Refining a minibinder against a Chloroflexota acyltransferase

The target is an acyltransferase from Chloroflexota, possibly a single domain of it. Its site consists of short strands and loops, mostly near the N-terminus, offering backbone groups, hydrophobic side chains and several charges.

Target sequence: MCATEVKIGARCMISWNCSIFDSIGHRMWLERSGEAEVEAPITIGDDVWIGPYSIIMKGVTIGENSIIGAGSVVRRDVPPNSLVYGNPARRAGTVVRWER

Starting binder, 82 residues: LSNQLKMLILQKINSYFEAKGYDRFIKLKQKVVNGIIYLNAKIKVKDKDGKKVSKKERKKSAKQLKKLLKYDDVKVKIKVKN

The predicted pose of the binder on its target:
């Protein structure tokens, strides 16, 4: 049963060919942490811009006014007002504002 | 439901209200019951002035979005609220 959720705040821009992985679809057990979570909700704050070809992994919160650069794989929470990109996505700067 | 289709649906809902100048907060939940995929979208809206959108307009938007988001393997439910 896959009853997870994705929340997207106001005024977000989501570019083409992005993917959301709120479930990995398979059970697994890790040596140090035991059984891994299969599902976790994704939350995207207000005024977020997600660049094309980006992947947002389960359990990630993207803080408000942040920009996800094209082709990014976001595996950890993104603080507000952050520019991140890459695989894995890493912080590259502070966003003051962006416009469509 | 594929992750790409989930994102496409979110993008279409987001773009629909952007074109009207409405603020929107989108909550999308997926549920599978007896092999049937249900996708529930709850959307909170405010008009361009930050005020409540009329019940008539909210119902119209929900109907238009249901028509836009028809997919063979997914039952999409849309609720637009203040």

The binder's first strand pairs with the target backbone at Thr4, Val6, Ile8 and Ala10, while its first helix lays Met7 and Leu10 against the hydrophobic surface alongside. All structures are predicted, and each effect comes from comparing computed interfaces rather than from measurement. Every trial edits the best design so far, called the parent.

The first trial, Q11R+S15D, is in summary a predicted improvement. Binder Arg11 keeps the glutamine's hydrogen bond to the backbone of target Ile14 and also lies against Ile14, Ser15 and Trp16. Position 15 has no steady target contact before or after, so the long arginine is the likelier contributor, though the edits are not separated. Both carry forward.

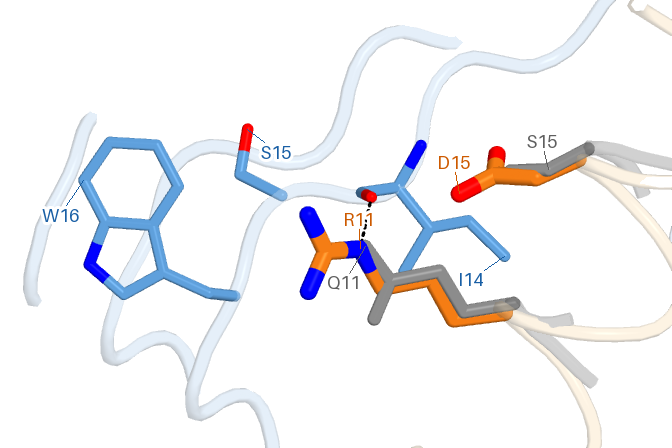
Q11R+S15D, with old side chains in gray, new ones in orange, and target Ile14, Ser15 and Trp16 in blue. Here and below, any dashes link polar atoms that lie close in one sampled model; the text follows the consensus of the predictions, so the two can differ.

With N14D+R24E+I26E, predicted binding suffers greatly. In the parent, these positions hydrogen-bond to the target backbone at Cys12, Ala10 and Ile8. The variant cannot be placed reliably, so no new contacts explain the loss, although burying added acids could be costly. The parent stays.

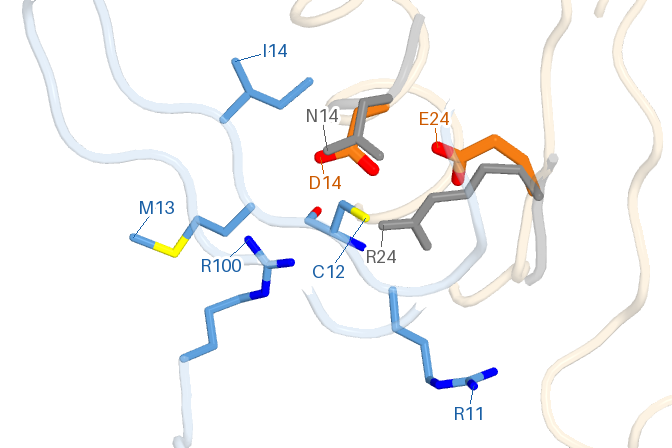
R24E and N14D, laid onto the parent's pose, with target Arg11, Cys12 and Arg100.

N3M appears detrimental to modelled binding. Binder Asn3 touches target Ile20 and Phe21; methionine keeps both, reaches Ser19 and adds a backbone hydrogen bond with Ile20. These gains do not explain the result, and the edit is dropped.

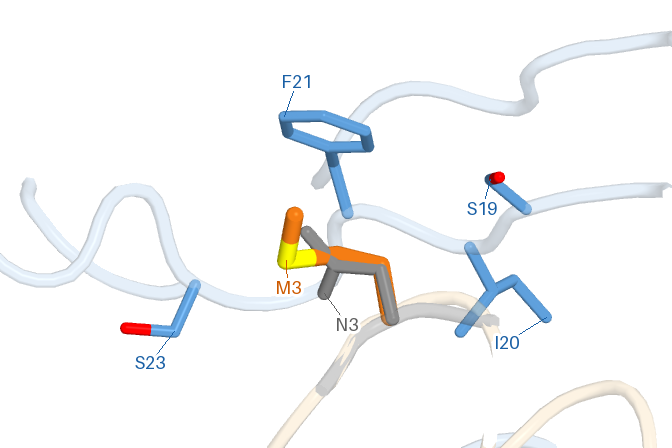
N3M beside target Ser19, Ile20 and Phe21.

The binder bearing Q4E+D23N+R24K is predicted to underperform the parent. Position 4 only grazes the target either way. Neutralizing binder Asp23 removes its salt bridge to target Arg11, while Lys24 trades a backbone bond with target Ala10 for contacts with Ile8 and Gly9. Binder Ile26 also loses its backbone bond to target Ile8. The lost charge pair and disturbed strand pairing may both matter.

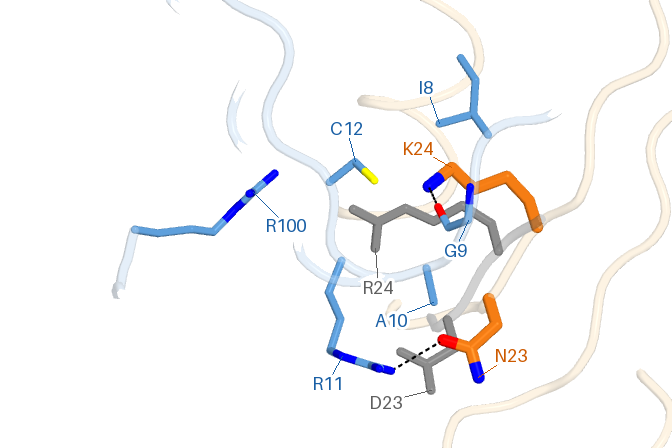
R24K and D23N with target Ile8, Gly9, Ala10 and Arg11.

Once N14Q is introduced, the design is expected to bind more weakly. The longer amide bonds to the backbone of target Ile14 instead of Cys12 and rests on Met13 and Ile14. A backbone bond appears at target Cys2, but the one at Ala10 goes, as does binder Leu10's contact with target Val6. Asparagine's shorter reach seems to suit this loop better.

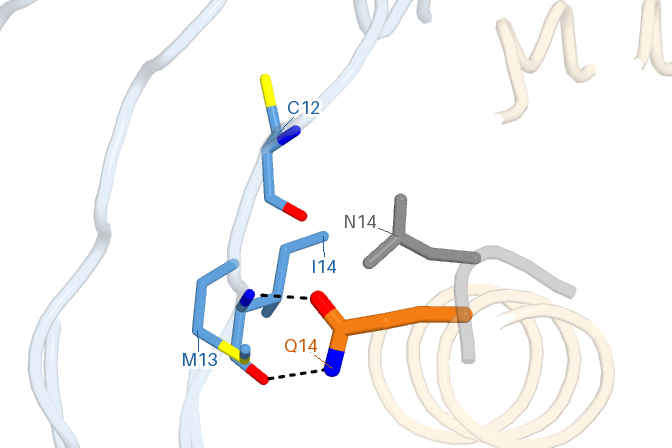
N14Q beside target Cys12, Met13 and Ile14.

The binder is next modified through F25H, and its computed affinity holds steady. Binder Phe25 covers target Lys7, Ile8 and Gly9; histidine retains Gly9 and hydrogen-bonds to Asp46. A polar contact apparently offsets the lost packing, and the parent keeps phenylalanine.

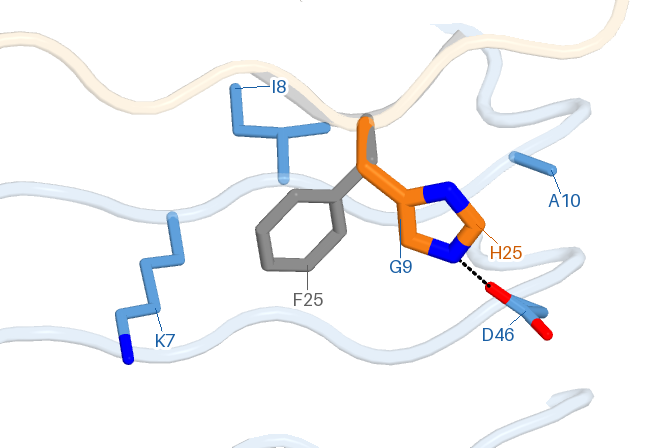
F25H with target Lys7, Ile8, Gly9 and Asp46.

The prediction for R24A is a large improvement. Binder Arg24 makes a backbone bond with target Ala10 but holds its positive charge near target Arg100. Alanine only brushes target Ile8, Gly9 and Ala10. Elsewhere, binder Asn3 gains a backbone bond with target Ile20, and binder Lys27 no longer sits close to the like charge of target Lys7. Removing a bulky, repelled side chain plausibly lets the interface settle. This variant becomes the parent.

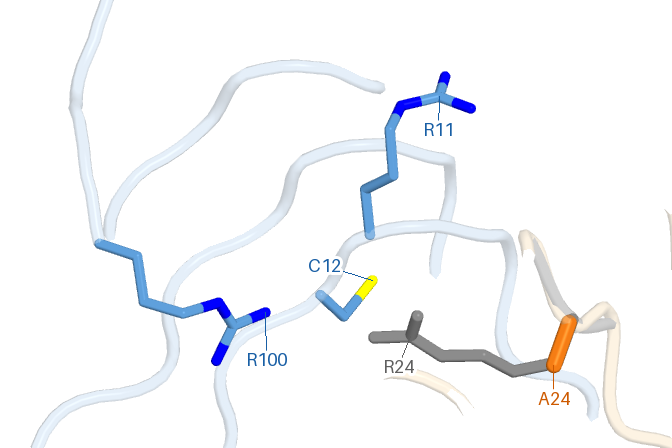
R24A with target Arg11, Cys12 and Arg100.

As for A24H, modelled binding suffers sharply. Histidine restores the backbone bond with target Ala10, yet binder Asp23 loses its packing against target Ala10 and Arg11, and binder Phe25 leaves target Gly9. Since histidine is mostly neutral, size probably matters here as well as charge. Alanine stays.

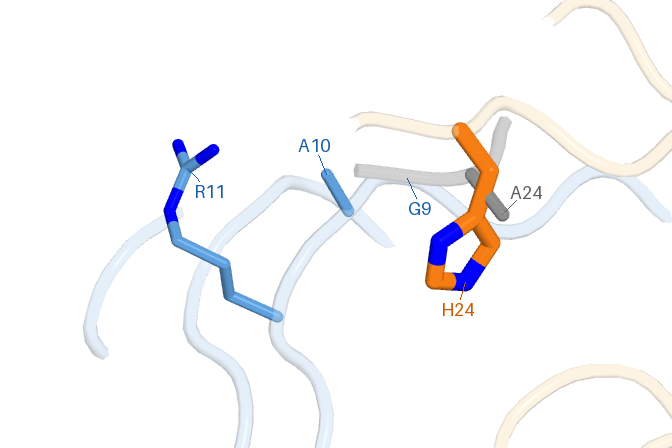
A24H beside target Gly9, Ala10 and Arg11.

N14H+K29R appears harmful to predicted binding. Binder His14 keeps the hydrogen bond to target Cys12 and adds packing there and on target Arg11, while binder Arg29 adds a salt bridge to target Glu5. Binder Arg11, however, loses touch with target Ser15. The ring may crowd the loop, but neither edit is tested alone, and the pair is set aside.

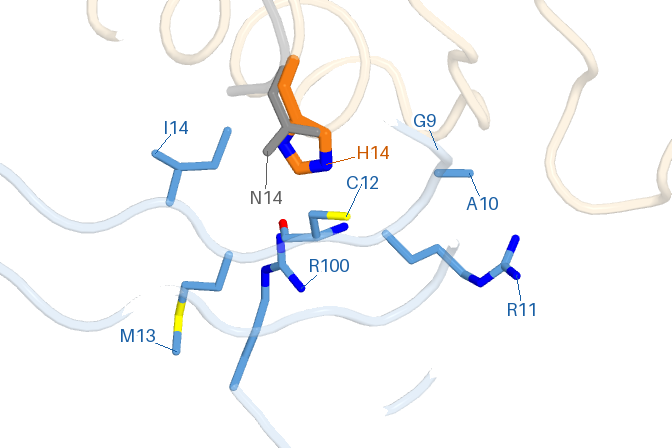
N14H with target Arg11, Cys12, Met13 and Ile14.

The binder bearing S2P+K6L+K29R is predicted to outperform the parent. Binder Lys6 hydrogen-bonds to target Thr4, touches Ile20 and pairs with Asp22; leucine gives up the polar bonds and nestles against Thr4, Val6 and Ile20, a largely hydrophobic patch. Binder Arg29 turns a packing contact with target Glu5 into a salt bridge, and position 2 still makes no steady contact. Binder Leu10 and Ile26 gain packing on target Ile14 and Ile8 respectively, although binder Asn3 and Met7 lose some. The credit cannot be divided, and all three edits carry forward.

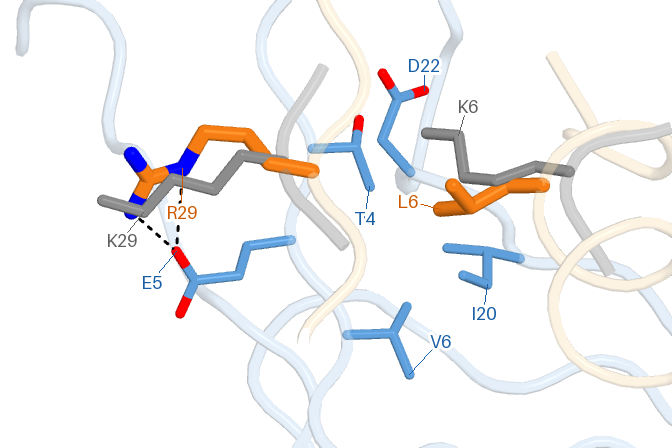
K6L and K29R with target Thr4, Glu5, Val6, Ile20 and Asp22.

Once N14D+E18R is introduced, the design becomes a far weaker predicted binder. Binder Asp14 forms a salt bridge with target Arg100 in place of asparagine's bond to the Cys12 backbone. At binder position 18, the existing salt bridge to Arg100 gives way to two neighbouring positive charges. The new pair seemingly cannot repay those losses.

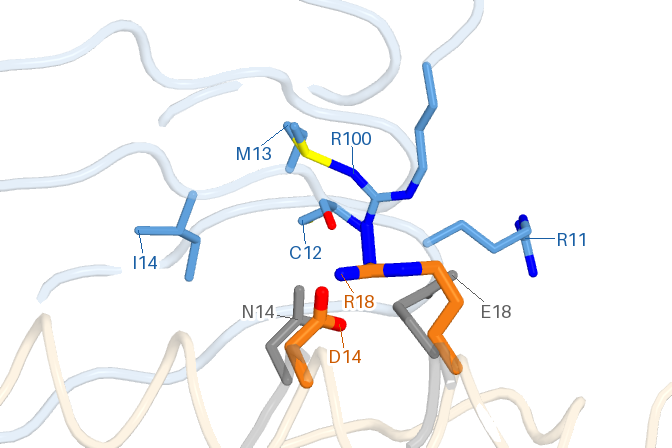
E18R and N14D with target Cys12 and Arg100.

Modifying the binder through R11E makes its computed affinity fall. Glutamate still touches target Ile14 but misses Ser15 and Trp16. This suggests that arginine's value lies in its reach across the loop, with a flat, positive tip that suits an aromatic neighbour.

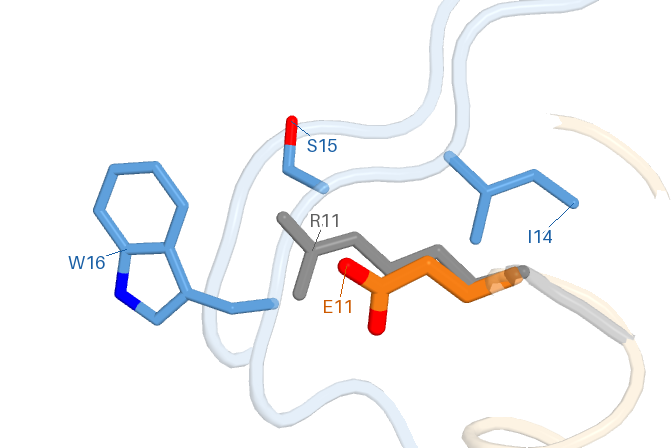
R11E beside target Ile14, Ser15 and Trp16.

R11Y+E18R+R29Y amounts to a large predicted setback. The edits replace the residue spanning target Ile14 to Trp16 and the salt-bridge partners of target Arg100 and Glu5. No dependable bound arrangement emerges, so the damage cannot be traced to any one change.

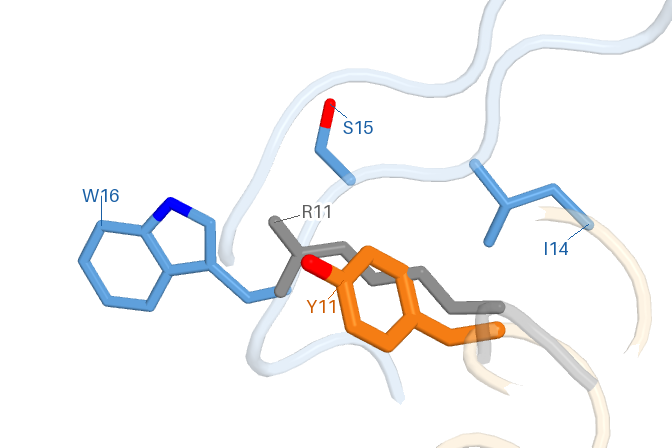
R11Y with target Ile14, Ser15 and Trp16.

In the case of R29K+K31V, modelled binding suffers. Binder Val31 rests on target Met1 and Ala3, where lysine had only skimmed the N-terminus, but binder Lys29 loses the salt bridge with target Glu5. Arginine's longer, forked side chain may hold that acid better, a loss the new packing does not seem to cover.

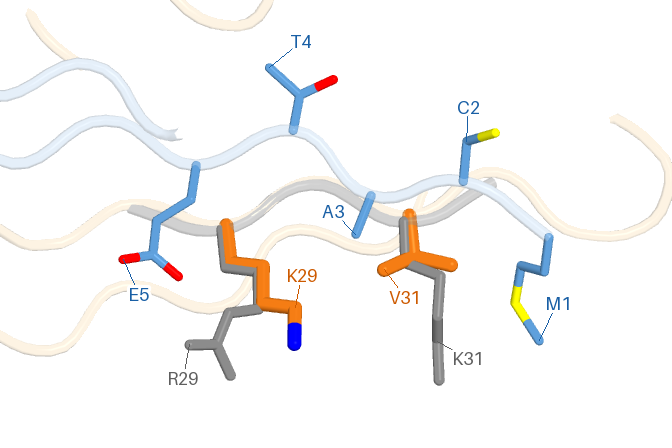
K31V and R29K with target Met1, Ala3 and Glu5.

V33K appears inconsequential for predicted binding. Binder Val33 has no steady target contact, and lysine merely grazes target Met1, as fits a peripheral position. Binder Gln4 loses contact with target Ser19 at no evident cost. The parent is retained.

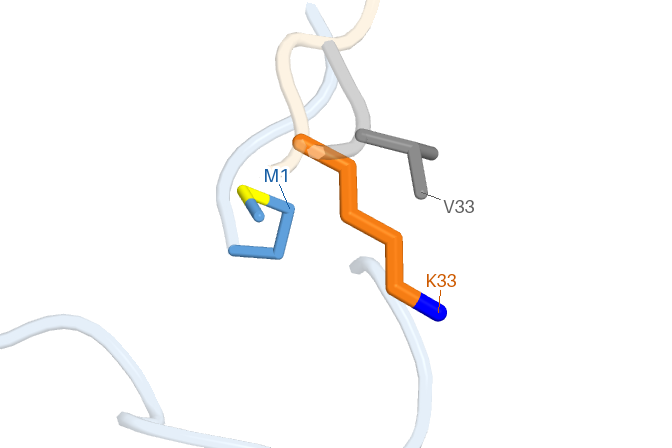
V33K with target Met1.

The binder bearing I26F is predicted to fall far short of the parent. Phenylalanine keeps both the backbone bond and the packing with target Ile8, but binder Leu10 loses target Ile14. The larger ring may disturb how the binder's helix sits against its strand, though the contacts alone hardly explain so large a drop.

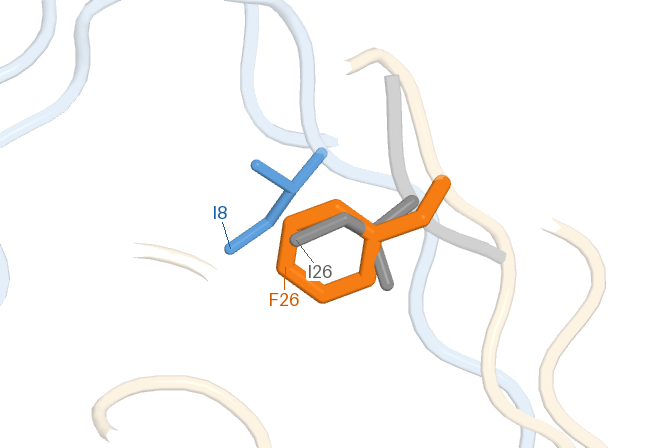
I26F beside target Ile8.

Once R11A is introduced, the design is expected to bind much more weakly. Alanine retains only target Ile14, leaving Ser15 and Trp16 uncovered. Glutamate lost the same contacts at less cost, perhaps because its longer side chain still covers more of the loop.

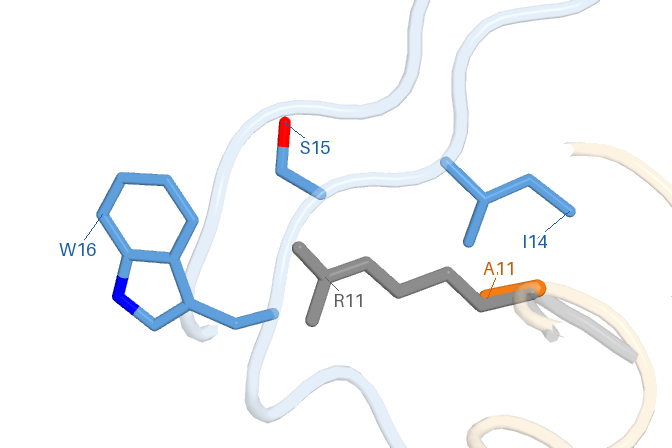
R11A beside target Ile14, Ser15 and Trp16.

With the binder modified through R11Q+N14Q, computed affinity falls. Binder Gln11 hydrogen-bonds to the backbone of target Ile14 and Ser15 but misses Trp16, and binder Gln14 bonds to target Gly9 instead of Cys12. Binder Leu10 also loses target Ile8 and Ile14. The added hydrogen bonds apparently do not make up for the lost packing.

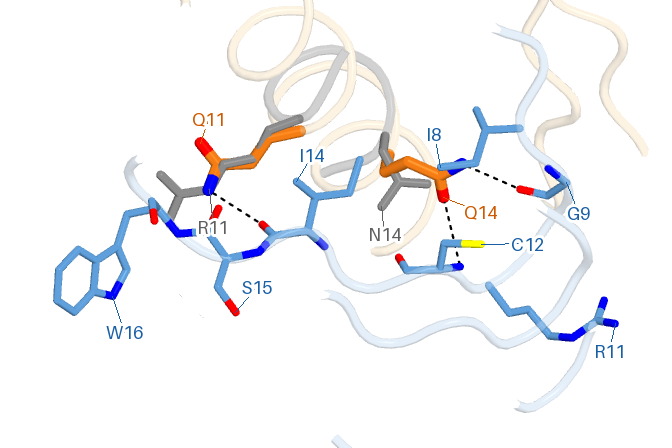
R11Q+N14Q with target Gly9, Cys12, Ile14, Ser15 and Trp16.

The prediction for F25M+L28M+R29E is a setback. Binder Met25 preserves packing on target Gly9 and Ala10, and Met28 keeps the backbone bond with target Val6. Binder Glu29, however, faces target Glu5 with a like charge, and packing on target Ile8, Ile14 and Ser19 thins elsewhere. Repulsion is a plausible cause, though the methionines may contribute.

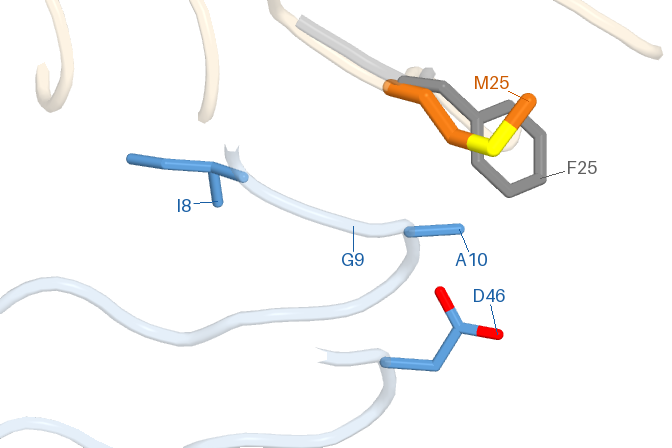
F25M with target Ile8, Gly9, Ala10 and Asp46.

The best design overall comes from the tenth trial and carries S2P+K6L+Q11R+S15D+R24A+K29R. It is predicted to bind far better than the start, with a confidently modelled interface.

Final sequence: LPNQLLMLILRKINDYFEAKGYDAFIKLRQKVVNGIIYLNAKIKVKDKDGKKVSKKERKKSAKQLKKLLKYDDVKVKIKVKN

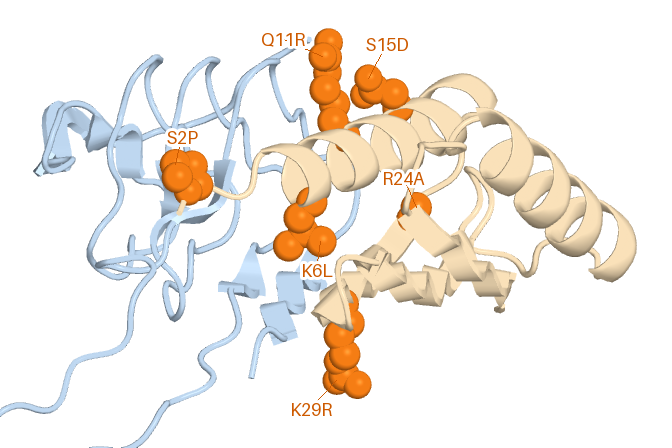
The final complex, with the target in pale blue, the binder in pale orange, and side chains that differ from the start as orange spheres.

Against this target, the predictions favor a binder strand whose residues 26, 28 and 30 pair with the backbone of target Ile8, Val6 and Thr4. Beside it, binder Leu6, Met7, Leu10 and Ile26 cover the hydrophobic surface formed by target Val6, Ile8, Ile14 and Ile20. They also favor a long arginine at binder position 11 to reach target Trp16, a short asparagine at 14 for the backbone of target Cys12, and a small alanine at 24. Complementary charges complete the interface, with binder Glu18, Asp23 and Arg29 meeting target Arg100, Arg11 and Glu5 respectively.

The predictions disfavor bulk at binder position 24, phenylalanine at 26, methionine at 3, shorter side chains at 11 and longer ones at 14. Variants that place like charges beside target Arg100 or Glu5 also fare poorly. A new contact is best judged together with what it displaces elsewhere.